# Design review: a nanobody against bacterial acyl carrier protein

The target was a bacterial acyl carrier protein, from a family that shuttles acyl chains between enzymes.

Target sequence: MTNSQDIAQRVRQVLAQQARLSHDALTLDDTADLYQAGMTSHASVNVMLALEAEFDVEFPDHMLTRAVFASISAITAAVARLTDA

Starting nanobody: QVQLVESGGGLVQAGGSLRLSCAASGFTFIIALMAWFRRAPGKEREFVAAIEWSSGELFYTDSVKGRFTISRDHAKNTVSLQMNSLRPEDTAVYYCATLPEDNGHLYWGQGTRVTVSA

Predicted structure:
Amino acid sequence: MTNSQDIAQRVRQVLAQQARLSHDALTLDDTADLYQAGMTSHASVNVMLALEAEFDVEFPDHMLTRAVFASISAITAAVARLTDA
Amino acid sequence: QVQLVESGGGLVQAGGSLRLSCAASGFTFIIALMAWFRRAPGKEREFVAAIEWSSGELFYTDSVKGRFTISRDHAKNTVSLQMNSLRPEDTAVYYCATLPEDNGHLYWGQGTRVTVSA
Repeated sequence: MTNSQDIAQRVRQVLAQQARLSHDALTLDDTADLYQAGMTSHASVNVMLALEAEFDVEFPDHMLTRAVFASISAITAAVARLTDA
Repeated sequence: QVQLVESGGGLVQAGGSLRLSCAASGFTFIIALMAWFRRAPGKEREFVAAIEWSSGELFYTDSVKGRFTISRDHAKNTVSLQMNSLRPEDTAVYYCATLPEDNGHLYWGQGTRVTVSA
């Protein structure tokens, strides 16, 4: 079963491991701005690659934006779109 | 129009060296990061190296540490990758990328091919 809750939980795990946030990614609000929470430009690249591996997807170039990676909810929506082909 | 132009790829024997160059132009944003990625045949893209543009902080994937050196020219918006002690597993198309400080998207070059023969 692939739904928004499952995707969001897996996204949180990737962020906890890769994003170097000042807050616990497992409890951070879905709409919180990840860059304001401490995710650097370099960390965001690592998050992107880890998400591709976790969900077996490749983000198209137009999705590789700060806006898409700015929050758990934005990442979840993008991943849901790519996996729900 | 944002352009990233890679150069310096080619065929080299294992143990050899190549220097890649990437010039970024056609934009008004402030660069946050410039990076090199690579894609080997049949594989996913892989991070290679990056430089944080303002601070000069360097990042490398583990497999290239000590062999590759990333460097920048602020005035020309150019990043280079000096690749020494090349191995056959370094064979890939190498892509330059730039990330703006603002809320823009990651921009990619066309790639330059590096082939390392045994």

The target site was largely helical. It combined hydrophobic residues (V45, M48, L49, L64), polar ones (Y35, S41, H42, S44, T65), several acids (E52, D56, E58, D61) and the basic R66.

Every complex here was modelled, and every outcome was predicted from those models rather than measured. Numbering runs sequentially along each chain, without an antibody scheme. Each mutant was made from, and compared with, the best design so far, called the incumbent.

## F to M at position 59, L to Q at 99, G to R at 104

The starting nanobody had no reliable pose, so the contacts of its F59 in CDR2 and its L99 and G104 in CDR3 were unknown. The predicted effect of these mutations was unfavorable for binding. The mutant could not be placed either, leaving the loss unexplained.

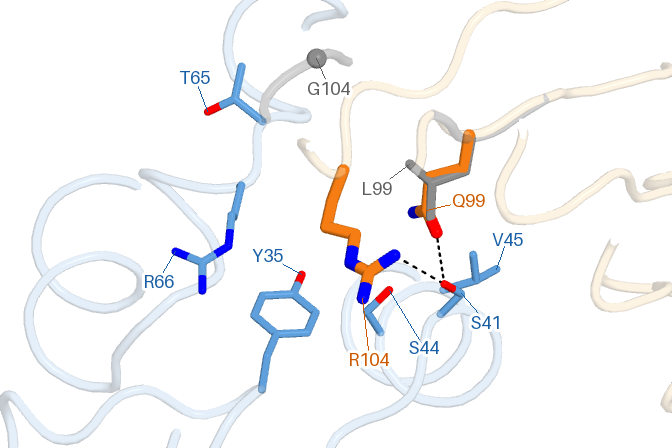
G to R at position 104 and L to Q at 99 near target S41, V45 and R66, with old side chains gray, new ones orange and target residues blue. These views use one predicted model apiece and draw its polar contacts as dashes; the discussion ignores those that don't recur across predictions.

## F to S at position 59, D to Y at 102

CDR2 lost an aromatic ring and CDR3 gained one, at positions with no known partners. Against the incumbent, this mutant was predicted to bind more weakly. Its placement was too uncertain to suggest why.

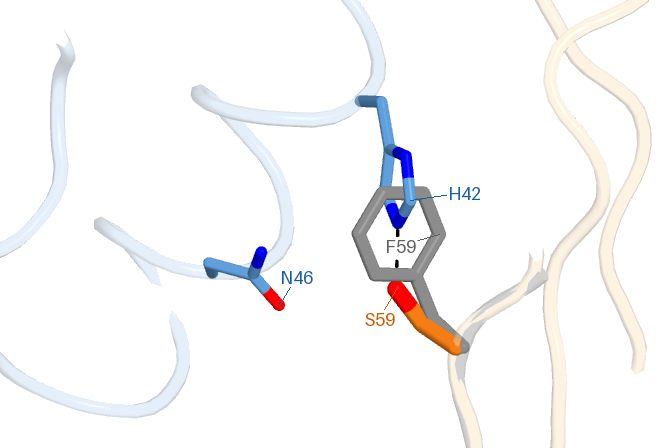
F to S at position 59 near target H42 and N46, with the old binder overlaid on the new pose.

## F to N at position 59, L to V at 106

Binder F59 became polar and L106 in CDR3 became shorter; neither had assignable contacts. The computed outcome was a loss, again without a dependable pose. All the mutants so far had removed F59, hinting that it mattered, though none isolated it.

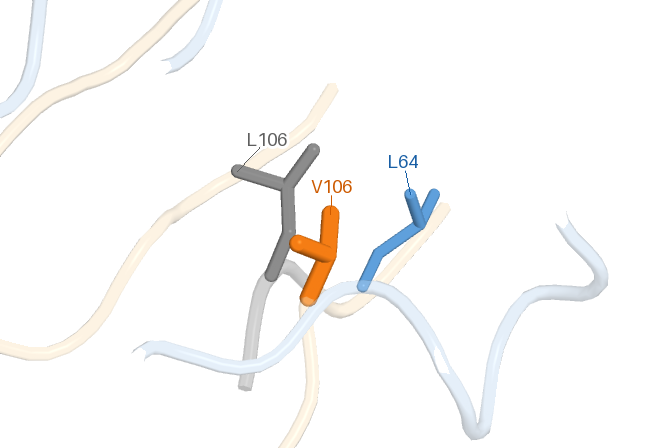
L to V at position 106 beside target L64.

## L to Y at position 106

Binder L106, its partners still unknown, became an aromatic residue. This mutant was a keeper, predicted to bind better, and became the incumbent.

A credible pose emerged, with Y106 lying against target L64, T65 and R66 and forming a backbone-to-backbone hydrogen bond with L64. Leucine and valine offer the same backbone, so tyrosine's particular shape probably helped seat CDR3 along this target loop.

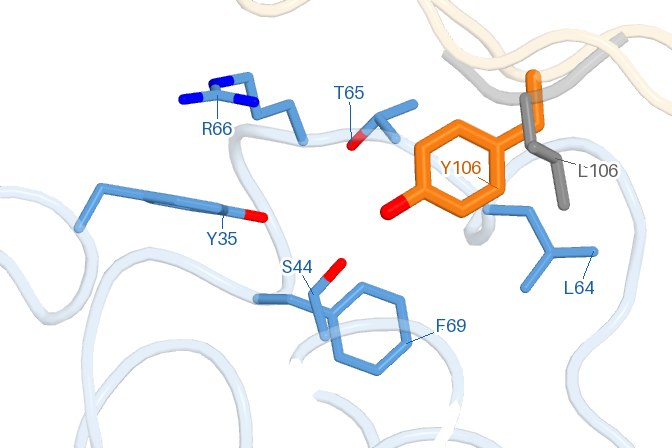
L to Y at position 106 among target L64, T65 and R66.

## E to Y at position 52, E to H at 101, N to M at 103

Binder E52 in CDR2 grazed target T40, S41 and H42. In CDR3, E101 made a backbone hydrogen bond to target R66, and N103 rested on target A67. With these mutations, predicted binding appeared greatly diminished, and the pose became uncertain. Bulkier side chains may have crowded either loop off the target.

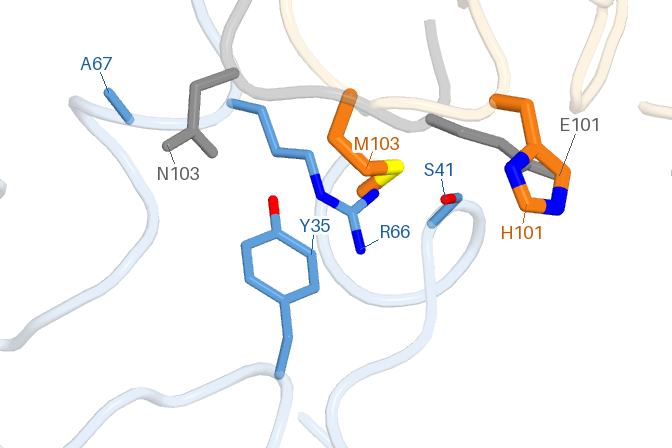
N to M at position 103 and E to H at 101, overlaid on the earlier pose near target R66 and A67.

## E to K at position 57, N to T at 103, G to Q at 104

Binder E57 in CDR2 had no stable contact, N103 touched target A67, and G104 paired its backbone with that of target R66. The predicted effect was strongly favorable, and all three mutations were carried forward.

T103 took over the backbone bond, while Q104 packed against target Y35 and R66 and hydrogen-bonded to S41. K57 made no lasting contact. Binder Y106 traded target T65 for V45 and M48, framework R45 reached target E58, and binder E101 lost its bond to R66. Glutamine plausibly supplied reach and a polar tip that glycine lacked, but its share of the gain was not isolated.

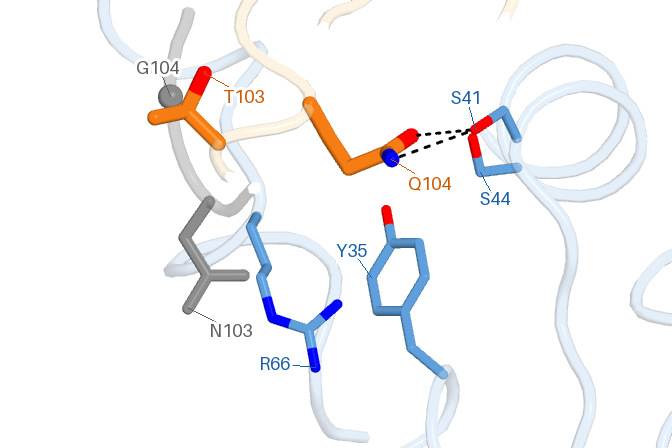
G to Q at position 104 and N to T at 103 near target Y35, S41 and R66, with the old binder overlaid on the new pose.

## L to I at position 99, D to E at 102

Binder L99 brushed target S41, S44 and V45, and D102 brushed target R66. This mutant was predicted to bind more tightly than the incumbent and replaced it. I99 still lightly touched S41 and V45, as E102 did R66, so the contacts did not explain the gain.

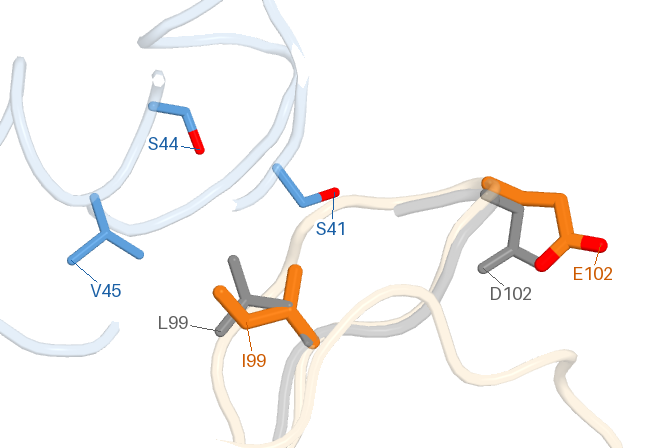
L to I at position 99 and D to E at 102, with target S41, S44 and V45.

## A to H at position 32, L to N at 33, H to T at 105, Y to W at 106

In CDR1, A32 grazed target S41, and L33 sat against target S41 and H42. In CDR3, H105 leaned on target T65, while Y106 covered target V45, M48 and L64. The computed outcome was a large loss, with no trustworthy pose. Asparagine may have given up useful hydrophobic packing, or tryptophan may have been too large for the tyrosine's place.

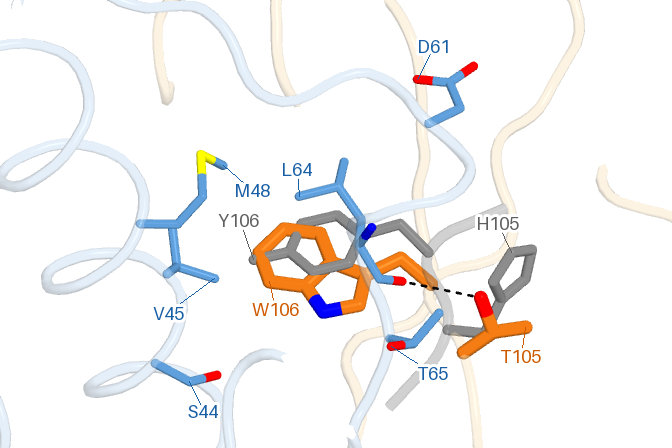
Y to W at position 106 and H to T at 105 near target M48, L64 and T65.

## L to F at position 33, Y to L at 106

Binder L33, against target S41 and H42, grew larger, while Y106, on the hydrophobic patch, reverted to leucine. This mutant was dropped, as it was predicted to bind far worse. It could not be placed reliably, like the earlier designs with L106. That pointed to the missing tyrosine, although F33 may have contributed.

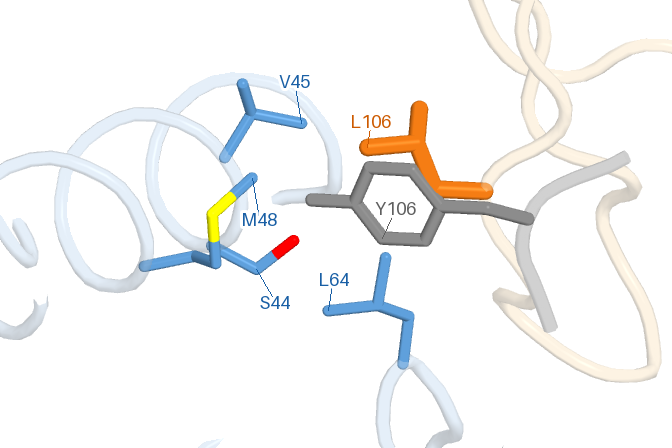
Y to L at position 106 beside target V45, M48 and L64.

## F to Y at position 59, Q to M at 104, Y to G at 106

Binder F59 lay against target H42, Q104 bonded to target S41, and Y106 occupied the hydrophobic patch. With these mutations, modelled binding appeared sharply reduced, and no clear pose remained. Glycine removed the ring and methionine lacked the hydrogen-bonding amide, either of which could have loosened CDR3.

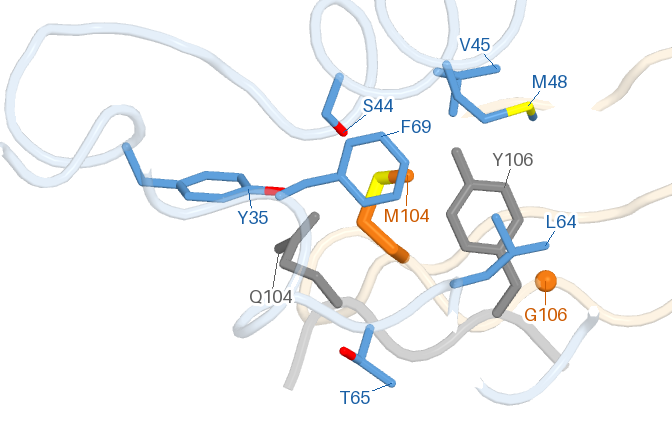
Q to M at position 104 and Y to G at 106 near target Y35, V45, M48 and L64.

## Q to V at position 104, H to E at 105

Binder Q104 engaged target Y35, S41 and R66, and H105 touched target T65. The predicted effect was strongly unfavorable. The pose became unreliable even with Y106 present. Short, nonpolar valine probably could not replace glutamine's contacts, and the new glutamate may have been repelled by target D61.

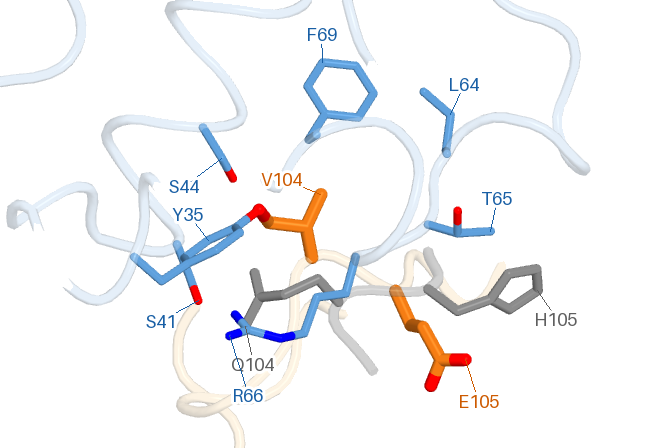
Q to V at position 104 and H to E at 105 near target Y35, S41, T65 and R66.

## S to D at position 55

Binder S55 in CDR2 had no persistent target contact. Mutant and incumbent were predicted to bind about equally, so serine stayed. D55 found no partner either, which probably explained why the added charge mattered little.

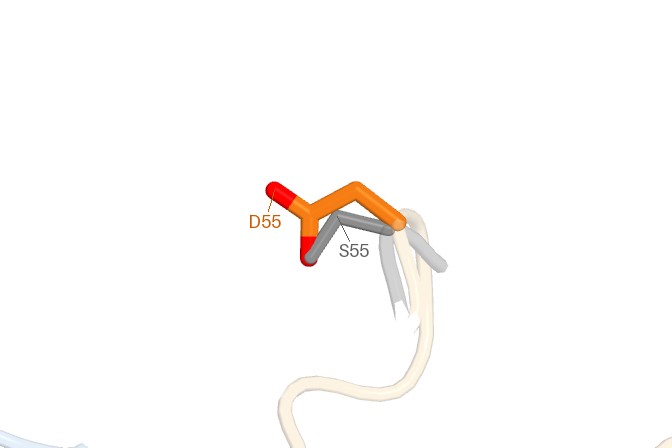
S to D at position 55, with no target residue close enough to draw.

## A to G at position 32, L to Y at 33, H to N at 105, Y to I at 106

Binder A32 and L33 faced the target around S41, H105 met target T65, and Y106 met target V45, M48 and L64. Relative to the incumbent, the computed outcome was a heavy loss. No convincing pose formed. Isoleucine may have been a poor substitute for the flat ring at 106, or tyrosine too bulky at 33.

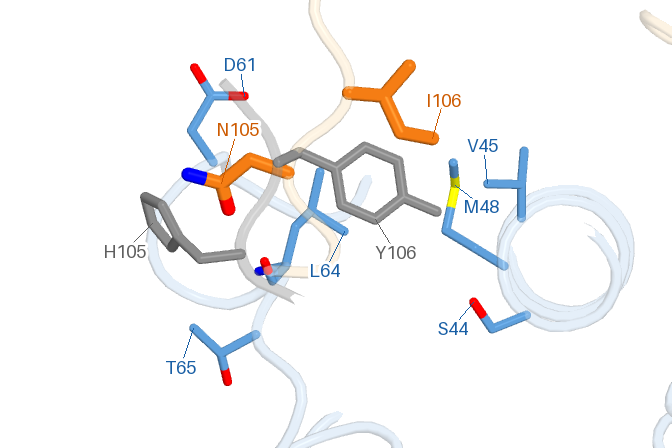
Y to I at position 106 and H to N at 105 near target M48, L64 and T65.

## L to G at position 33, F to S at 59

Binder L33 and F59 both pressed on target H42, with L33 also reaching S41. This mutant was discarded, its predicted binding being far worse. The pose was uncertain despite an unchanged CDR3, suggesting that packing around target H42 mattered in its own right.

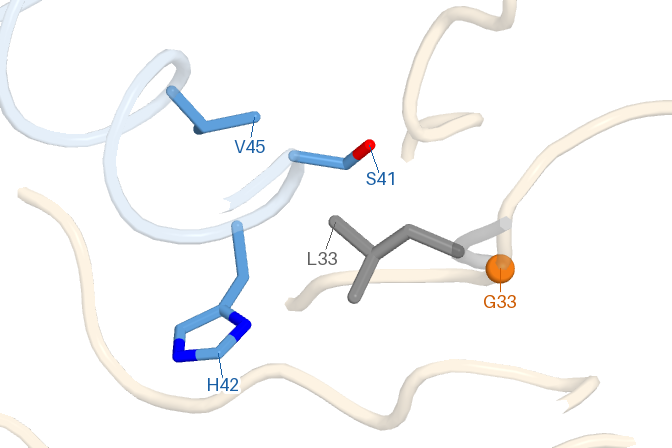
L to G at position 33 beside target S41, H42 and V45.

## I to W at position 99, Q to D at 104

Binder I99 skimmed target S41 and V45, while Q104 contacted target Y35, S41 and R66. In this mutant, predicted binding appeared much diminished.

W99 packed more fully against S41 and V45, but D104 made only a backbone bond with R66, which binder T103 lost. Framework R45 also came away from target M48 and E58. The added bulk apparently did not repay these losses, and aspartate formed no salt bridge with R66.

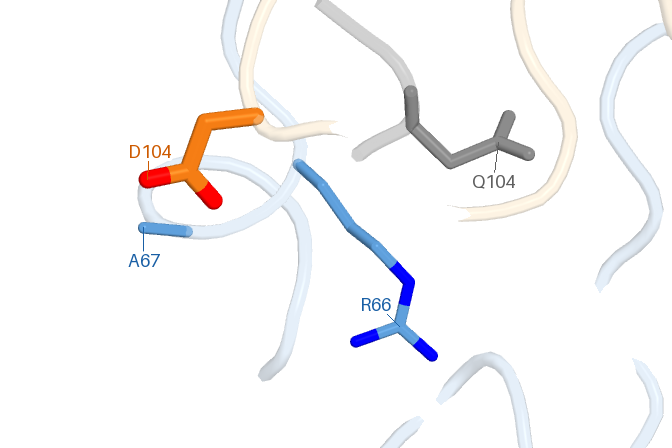
Q to D at position 104 near target R66 and A67, with the old binder overlaid on the new pose.

## A to R at position 32, F to S at 59, I to L at 99

Binder A32 and I99 lightly touched target S41, with I99 also grazing V45, and F59 rested on target H42. The computed effect on binding was strongly unfavorable.

The pose shifted. Binder R32 hydrogen-bonded to target Y35, S41 and S44 but came close to the like-charged R66. Binder S59 only grazed target T40, L99 packed against target S41 and V45, and binder E52 bonded to S41. Framework F37 moved from target V45 to H42, and framework R39 lost its salt bridge with target E58. Repulsion and displaced contacts probably outweighed the new hydrogen bonds.

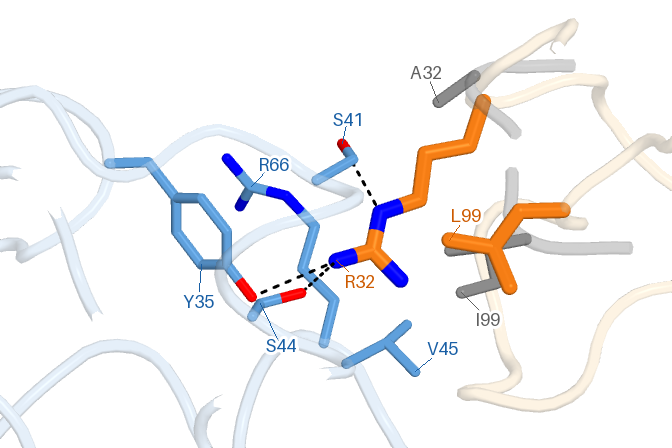
A to R at position 32 and I to L at 99 among target Y35, S41, V45 and R66.

## I to R at position 30, M to R at 34, P to E at 100, H to R at 105

I30 and M34 in CDR1 and P100 in CDR3 had no stable target contacts, while binder H105 lay against target T65. This mutant was predicted to bind more tightly than the incumbent, and all four mutations were kept.

R30, R34 and E100 also lacked steady partners, and R105 only brushed target L64. Framework R45 gained packing against target L49, while Y106 lost its backbone bond with L64. These changes did not clearly account for the gain.

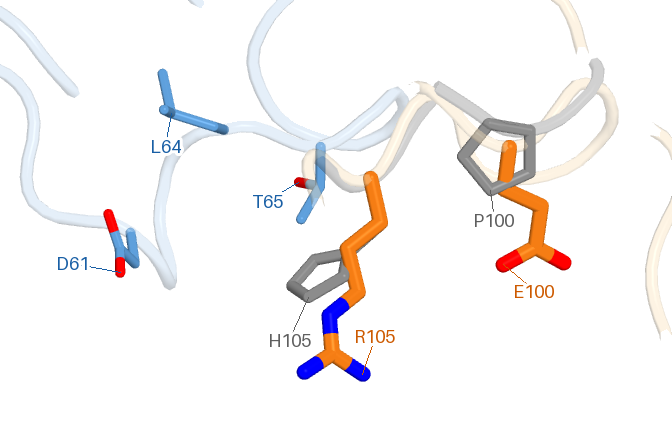
H to R at position 105 and P to E at 100, with target D61, L64 and T65.

## The resulting design and what the target favored

That last mutant was the best overall, with a confidently modelled interface and far better predicted binding than the start. It carried the new residues R30, R34, K57, I99, E100, E102, T103, Q104, R105 and Y106.

Final nanobody: QVQLVESGGGLVQAGGSLRLSCAASGFTFRIALRAWFRRAPGKEREFVAAIEWSSGKLFYTDSVKGRFTISRDHAKNTVSLQMNSLRPEDTAVYYCATIEEETQRYYWGQGTRVTVSA

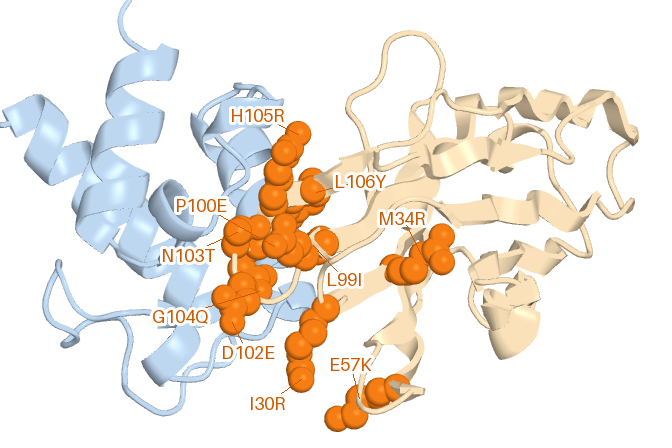
The final complex, with the target pale blue, the binder pale orange and side chains that differ from the start as orange spheres.

In CDR3, the predictions favored tyrosine at 106 over target V45, M48 and L64, the only gain traced to a single mutation. They also favored a long, neutral, polar glutamine at 104, reaching target Y35, S41 and R66, beside a backbone bond from binder 103 to R66. Around target H42, they favored hydrophobic cover from binder L33 and F59.

The framework, never mutated, carried much of the remaining interface. Its aromatic F37 met target V45 and L49, F47 met target H42 and V45, and W108 hydrogen-bonded to target D61. Its R39 and R45 formed salt bridges with target E58 and E52, respectively, while its E44 remained close to the like-charged target D56.

The predictions disfavored mutants that replaced binder Y106 or Q104, stripped the packing from positions 33 and 59, or put arginine at 32 near target R66. Those warnings came from combined mutations, so each position's share remained uncertain. Extra contacts brought no predicted benefit when established framework contacts were lost alongside them.